The starting design is a helical minibinder of 66 residues, modelled against a DUF1573 domain-containing protein from a Bacteroidota bacterium. It sits across a patch of strands and loops where hydrophobic side chains are flanked by lysines.

Target sequence: MKSRLFALALFLLSLCEINAQAKFVVKDSKKNFGFVKKGEVVKIEYEITNEGNEPLVITGAEISCSCTKVEYSPQPISPGKTIKFYILFDTKTVYDRQDRTLEVLSNDPKGPKTLRYKGIILDKN

Starting binder: GRNYYYDRQKRILRRILAERAGKKGKKKASEEEVDALWDNDDFFDSLTPEEIELMERFMDEEDAAA

Predicted structure:
């Protein structure tokens, strides 16, 4: 009777379901850039590790302020590899205490990852 | 990553910490203690408006001396 063999085959196929995924892991998701004079561009460095078993591809960032840009390699990140990711924060139009976030988009199935950067803009004017 | 911004900020931060230490009679912070402050939200949140104004003044003094 082939019904038991079919059921066994379906069961074995279900055992082959592996969590094949990229996994975006940031060492320190919050960075304090200290204090800078207004008008400077602050480059804030993050370390991103792919702790998954599929290549991790960063596809962009959701940013709500034109004051902020990102810089990263578009190449897929191999499992176990660590790369640098940069936030470039232009302080020309901002002031005082800053506490900002952005979302990094990738093929990590857990969805976007939040990066936070904070500091003080010194503006004597 | 960390460049001339960090070095200048570290110098200014040492001056602020020295002001605090002098007012309270405490010893100056070690270099390791200063380096650890970048990840200390409580420290940066504790800076008074007067201390922030001093930071601006100290930075202006360094710029004028360069």
């Amino acid at each position: 009777m082939k019904s038991r063999l079919f059921a066994l085959a379906l069961f074995l196929l279900s055992l082959c379901e592996i969590n094949a995924q990229a996994k975006f892991v940031v060492k320190d998701s919050k960075k304090n850039f200290g204090f800078v004079k207004k008008g400077e561009v602050v480059k804030i460095e993050y370390e991103i590790t792919n702790e998954g078993n599929e290549p991790l591809v960063i596809t962009g960032a959701e940013i709500s302020c034109s004051c902020t840009k990102v810089e990263y390699s578009p190449q897929p990140i191999s499992p176990g590899k660590t790369i640098k990711f940069y936030i470039l924060f232009d302080t020309k139009t901002v002031y005082d205490r800053q506490d900002r976030t952005l979302e990094v988009l990738s093929n990590d199935p857990k969805g976007p990852k939040t990066l936070r950067y904070k500091g003080i803009i010194l503006d004597k004017n | 990553g960390r460049n001339y911004y960090y070095d200048r900020q570290k110098r200014i931060l040492r001056r602020i910490l020295a002001e605090r230490a002098g007012k309270k009679g405490k010893k100056k912070a070690s270099e390791e203690e200063v380096d650890a402050l970048w990840d200390n939200d409580d420290f940066f949140d504790s800076l008074t408006p007067e201390e922030i104004e001093l930071m601006e003044r100290f930075m202006d003094e360094e710029d004028a001396a360069a």

The binder's helix 1 brings Q9 and I12 to the target's F35. Helix 3 lays F44 against target N32 and G34 and pairs D41 with target K30 and K118. Helix 4 covers target F35 and L122 with M55, E56 and M59, while its D60 and D63 form salt bridges with target K37.

All structures and binding outcomes here come from computation, not measurement. Each mutant is built on, and compared with, the best design so far, called the reference. Swaps always name binder residues.

## Mutant 1: L47Y

L47Y is predicted to impair binding. The binder's L47 lies in a loop and hydrogen-bonds through its backbone to target R97. With tyrosine there, the model cannot place the binder reliably. The larger ring may be hard to accommodate, but there are no trustworthy contacts to confirm that.

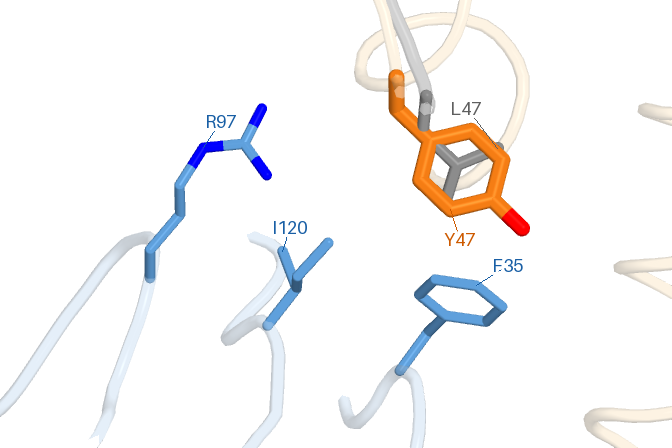
L47Y beside target F35, R97 and I120, with the old side chain gray, the new one orange and target residues blue. Dashes in these pictures mark polar contacts in a single prediction; the text counts only contacts that most of the models share.

## Mutant 2: F44W/D63E

F44W/D63E comes out ahead in the prediction. In helix 3, tryptophan keeps the phenylalanine's contacts with target N32, G34 and R97, and its broader ring also reaches F35 and I120. E63 preserves the salt bridge to target K37, and the binder's W38 gains a hydrogen bond to the backbone of target N32. Extra hydrophobic coverage is a plausible cause, though the swaps arrive together. This becomes the reference.

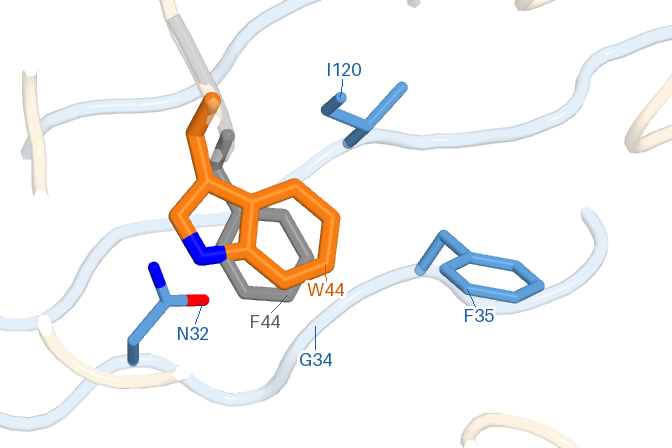
F44W with target N32, G34, F35 and I120.

## Mutant 3: E56F

Predicted binding improves with E56F. The glutamate in helix 4 already rests against target L122 and K124, and phenylalanine extends that contact to K37 and D123. The binder's M55 now meets target L122 too. Lysines have long hydrocarbon stems beneath their charges, so a ring can plausibly suit this polar-looking spot. F56 joins W44 and E63 in the reference.

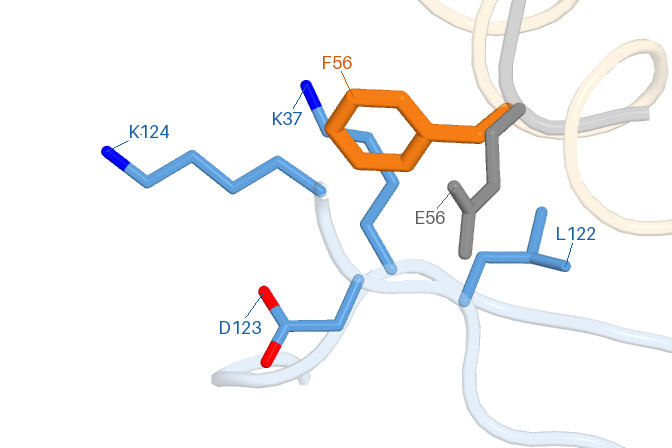
E56F among target K37, L122, D123 and K124.

## Mutant 4: Q9N/W44F/F56E

Q9N/W44F/F56E falls far behind in the prediction. The shorter N9 in helix 1 still hydrogen-bonds to the backbone of target F35 but loses the bond to F33. F44 gives up target I120, and E56 loses target K37 while bonding to the backbone of D123. Undoing earlier swaps and shortening the glutamine could each contribute.

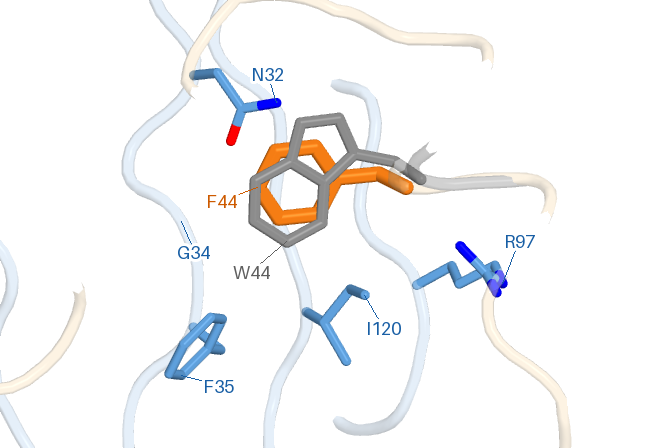
W44F with target N32, G34, F35, R97 and I120.

## Mutant 5: M55Q/E63W

M55Q/E63W is predicted to impair binding severely, and no dependable arrangement of the complex emerges. In the reference, M55 lies against target F35 and L122, and E63 pairs with target K37. The mutant puts a polar amide at a hydrophobic site and removes a complementary charge, either of which could be costly.

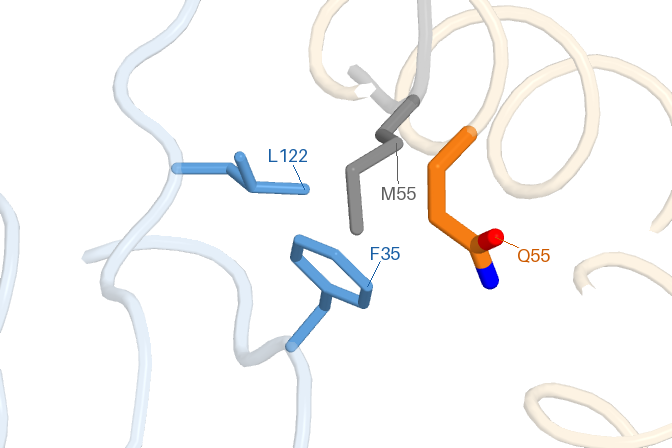
M55Q next to target F35 and L122.

## Mutant 6: R2K/F56I

With R2K/F56I, the design comes out behind in the prediction. Neither residue at binder position 2 engages the target consistently. I56 keeps target L122 and K124 but loses K37 and D123, and a new salt bridge from binder D60 to target K124 does not make up the deficit. The compact isoleucine may cover too little surface, although R2K cannot be excluded.

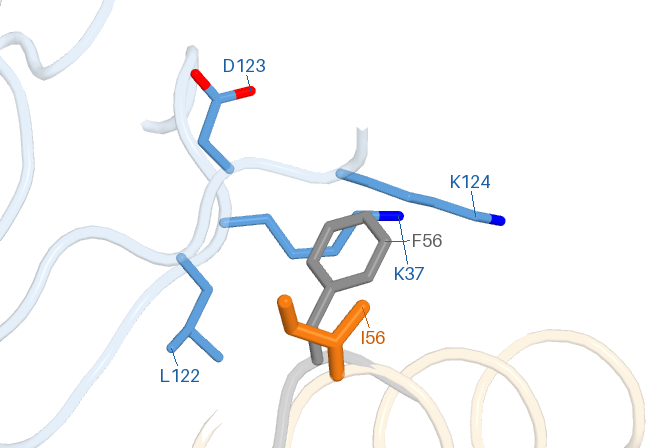
F56I with target K37, L122, D123 and K124.

## Mutant 7: L13M/D41P/F56L

The prediction puts L13M/D41P/F56L far behind. M13 only grazes target F35, where leucine made no lasting contact, and L56 loses target K37. P41 forfeits the aspartate's salt bridges to target K30 and K118. Proline also lacks a backbone NH and may disturb helix 3, making it a likely suspect among the three.

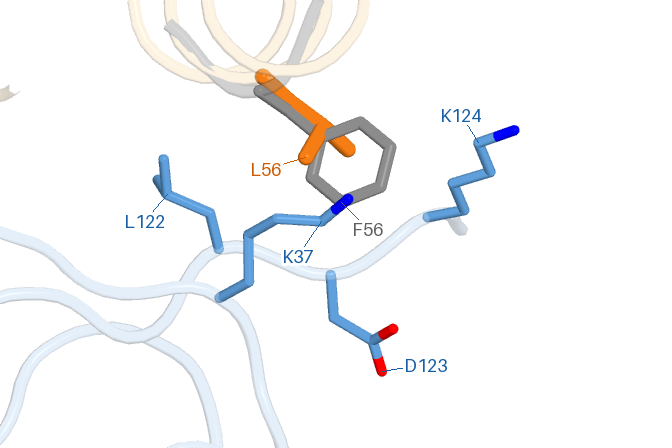
F56L with target K37, L122, D123 and K124.

## Mutant 8: L47N/D60Q

L47N/D60Q weakens predicted binding. N47 retains the backbone hydrogen bond to target R97, which needs no particular side chain. Neutral Q60, however, loses the salt bridge to target K37. Binder F56 also slips off that lysine, and binder W38 loses its hydrogen bond to target N32 and its contact with G34. The cost may lie in these losses, despite a new salt bridge from binder D45 to target K118.

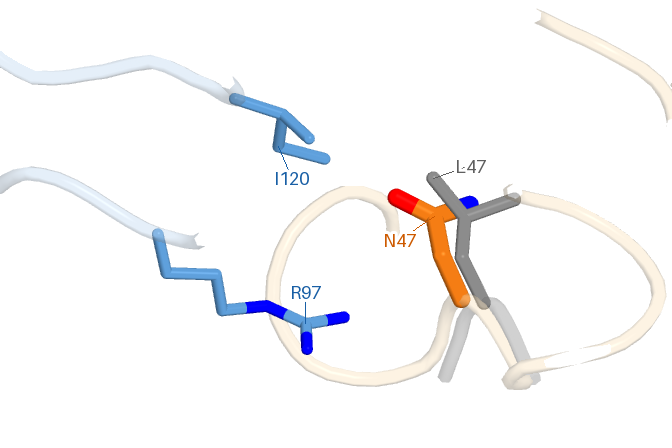
L47N near target R97 and I120.

## Mutant 9: Y5N/D41Y/M59F

Y5N/D41Y/M59F comes out far behind in the prediction, with the binder's placement left uncertain. Y5 only brushed target E40, but D41 paired with target K30 and K118, and M59 fitted among target F35, K37 and L122. Losing the charge, or replacing a flexible methionine with a rigid ring, might explain the drop.

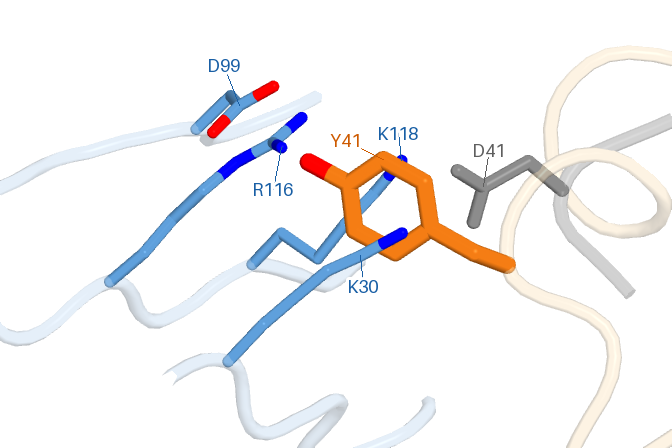
D41Y, laid onto the earlier design's pose, with target K30, D99, R116 and K118.

## Mutant 10: Y5H/I12L

Predicted binding drops sharply with Y5H/I12L. H5 loses the tyrosine's faint contact with target E40, and L12 no longer rests on target F35. The changes spread: binder Q9 loses its bond to target F33, M55 leaves target L122, and M59 leaves target F35, although L47 now touches that ring. These modest swaps in helix 1 appear to shift how the whole binder sits.

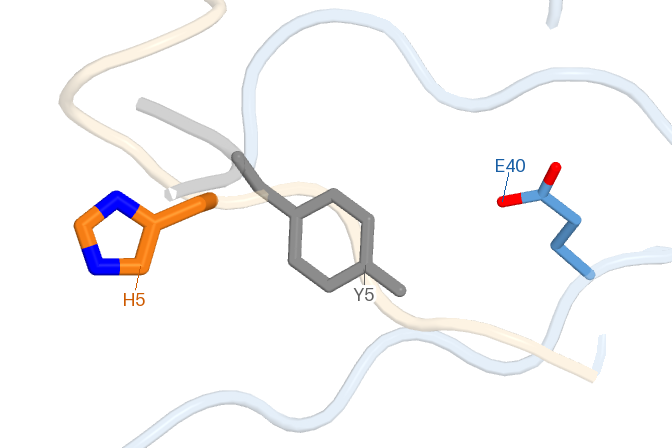
Y5H beside target E40.

## Mutant 11: R2K/I12L/D41E

R2K/I12L/D41E is predicted to impair binding heavily, and the model finds no convincing way to seat it. All three swaps look conservative, and R2 had no regular target partner. But leucine branches differently from the isoleucine against target F35, and glutamate extends the charge that paired with target K30 and K118. Shape and reach may matter here, though the culprit is unresolved.

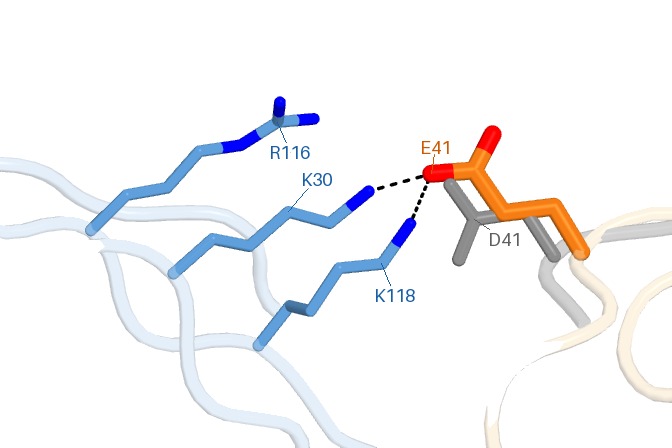
D41E with target K30, R116 and K118.

## Mutant 12: W38Y/F56E/D60E

W38Y/F56E/D60E comes out about level in the prediction. In helix 2, Y38 stays against target G34 but loses the hydrogen bond to N32. E56 keeps target L122 and K124 and bonds to the backbone of D123. E60 drops the salt bridge to target K37 and only skims K124, while binder E63 settles against K37.

The contacts do not explain the tie, but the ring at position 56 is evidently dispensable in this combination. The reference stays as it is.

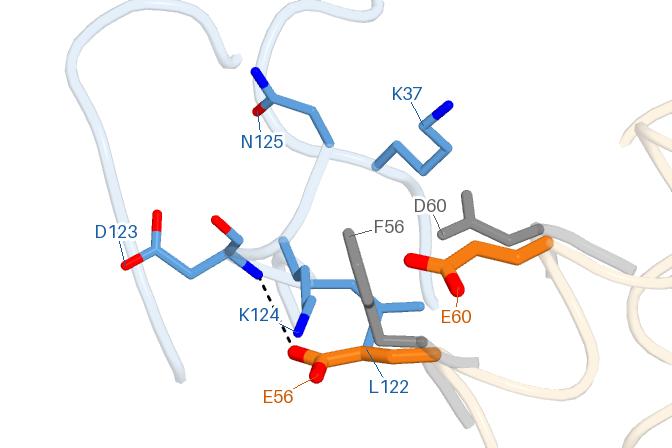
F56E and D60E with target K37, L122, D123, K124 and N125.

## Mutant 13: R2Y/L47M/D60S

For R2Y/L47M/D60S, the predicted loss of binding is large. Y2 finds new ground on target K43, I44 and E45. M47 trades the backbone bond to target R97 for contact with F35, and S60 holds target K37 by a hydrogen bond instead of a salt bridge. Meanwhile binder Q9, I12 and M55 lose contacts with target F33, F35 and L122, respectively. The gains at the edge seem to come at the center's expense.

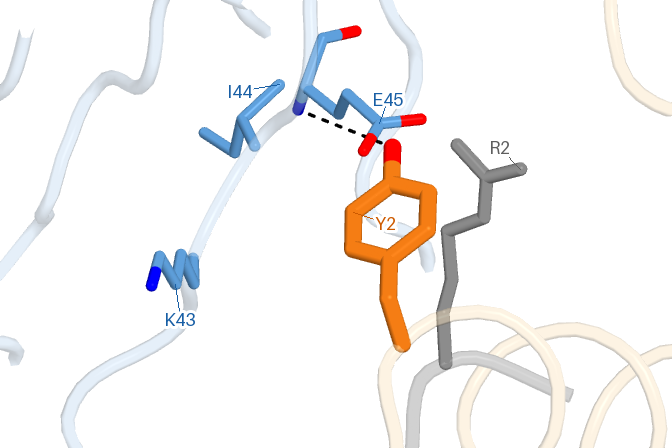
R2Y with target K43, I44 and E45.

## Mutant 14: M55A

M55A lands behind the reference in the prediction. Alanine still touches target F35 and L122, while binder Y5 gains hydrogen bonds to the target backbone and binder I16 reaches target F35. Touching the same partners need not mean filling the same space, and a methyl group probably buries less of this hydrophobic patch than methionine does.

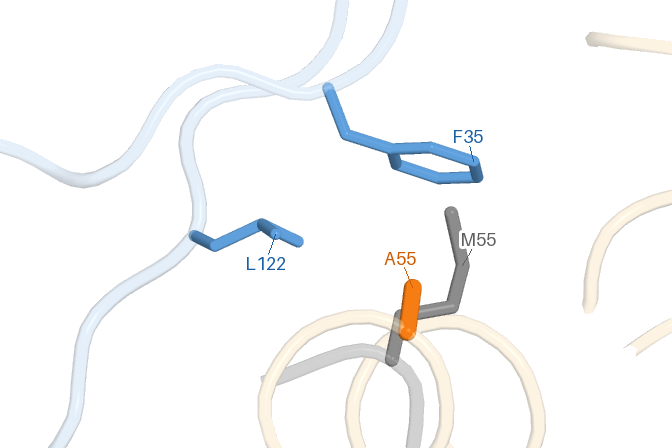
M55A between target F35 and L122.

## Mutant 15: Q9M

Q9M alone is predicted to impair binding greatly. Methionine is similar in size to glutamine and lies against target G34 and F35, but it cannot reproduce the amide's hydrogen bonds to the backbone of F33 and F35. Those backbone groups probably need a polar partner. That reading also fits the earlier Q9N, whose shorter amide missed F33.

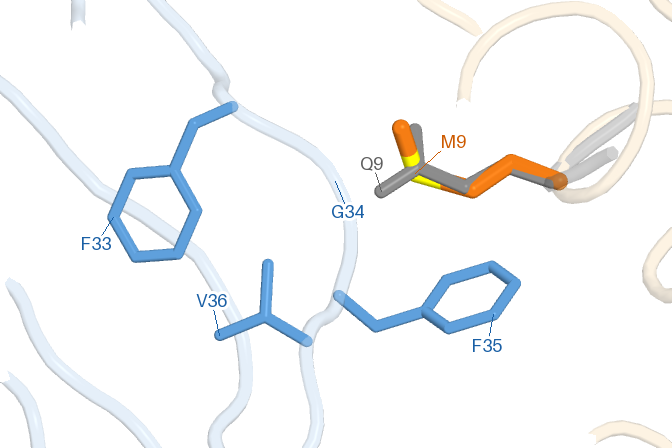
Q9M along target F33, G34, F35 and V36.

## Mutant 16: A29I/W38Y/I52L

A29I/W38Y/I52L is predicted to improve binding. Loop position 29 stays clear of the target. Y38 exchanges the tryptophan's hydrogen bond to target N32 for close contact, and keeps G34. In helix 4, L52 settles onto target I120 and L122, which isoleucine scarcely reached. Binder R8 gains a salt bridge to target E40 and Q9 meets target G34, while W44 leaves target I120.

A better hydrophobic fit at position 52 is an appealing explanation, but no swap is isolated. All three enter the reference.

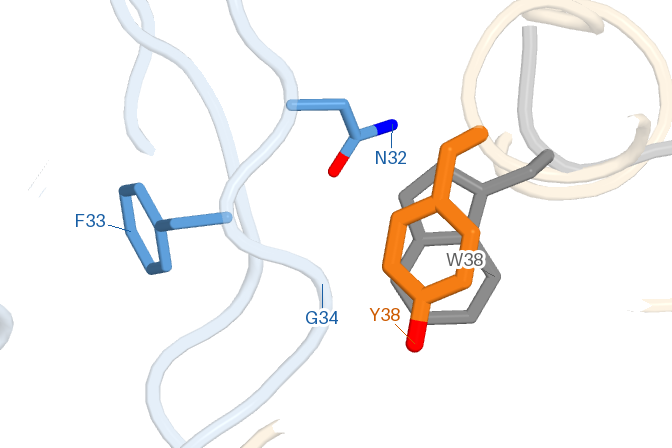
W38Y with target N32, F33 and G34.

## Mutant 17: I12V/Y38H/D60S

The prediction places I12V/Y38H/D60S behind. V12 still touches target F35, H38 gains hydrogen bonds with target N32 but leaves G34, and S60 reduces the salt bridge with target K37 to a hydrogen bond. Binder R8 also loses target E40, Q9 loses target G34, and W44 loses target N32. The smaller side chains may loosen the fit more than the new bonds can offset.

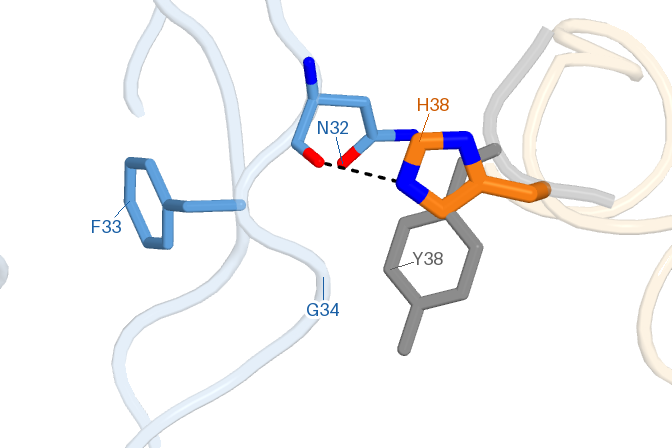
Y38H with target N32, F33 and G34.

## Mutant 18: M59K

M59K is predicted to weaken binding. Lysine leaves target F35 and L122, lying along V36 and K37 and forming a salt bridge with E40. Binder R8 loses its own bridge to that glutamate, and new hydrogen bonds from binder Y5 and E53 do not rescue the result. The swap seems to sacrifice hydrophobic contact merely to give target E40 a different partner.

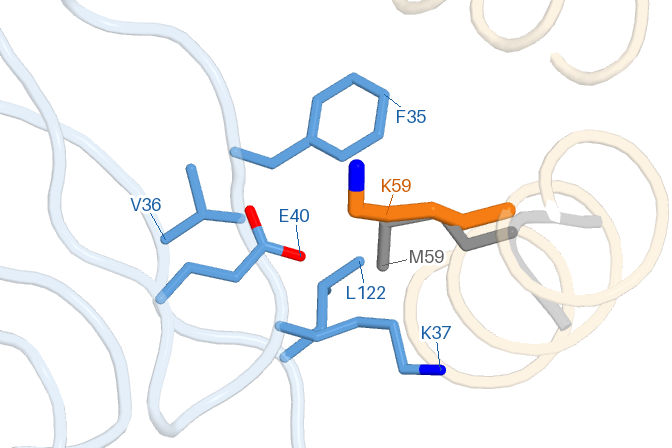
M59K with target F35, V36, K37, E40 and L122.

## What the target wants

The best design is mutant 16, carrying A29I/W38Y/F44W/I52L/E56F/D63E. It comes out far ahead of the start in the prediction, with a confidently modelled interface.

Final binder: GRNYYYDRQKRILRRILAERAGKKGKKKISEEEVDALYDNDDFWDSLTPEELELMFRFMDEEEAAA

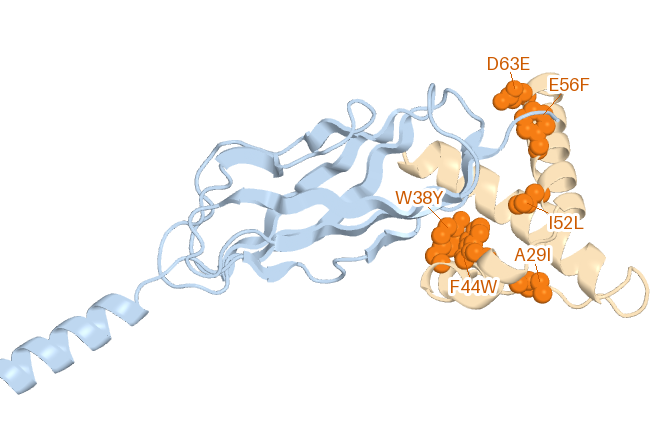
The final complex, with the target pale blue, the binder pale orange and side chains that differ from the start as orange spheres.

The predictions favor hydrophobic cover over the target's F35, I120 and L122, supplied by binder I12, L13, W44, L52, M55 and M59. Single swaps support methionine over alanine at binder position 55 and over lysine at 59. Phenylalanine beats glutamate at 56 in a direct comparison, though glutamate holds level alongside other swaps. Aromatic side chains at 38 and 44 suit the surface around target N32 and G34.

They also favor precise polar partners, most clearly binder Q9 for the backbone of target F33 and F35. Around the rim, binder D41 pairs with target K30 and K118, D60 and E63 with target K37, and R8 with target E40. The evidence for these charges is less direct, since they were changed only in combinations.

The predictions argue against removing the amide at binder position 9, putting tyrosine at loop position 47, or chasing peripheral contacts that loosen the hold on target F35 and L122. Even conservative swaps at binder positions 12 and 41 deserve caution, as every mutant containing one falls behind.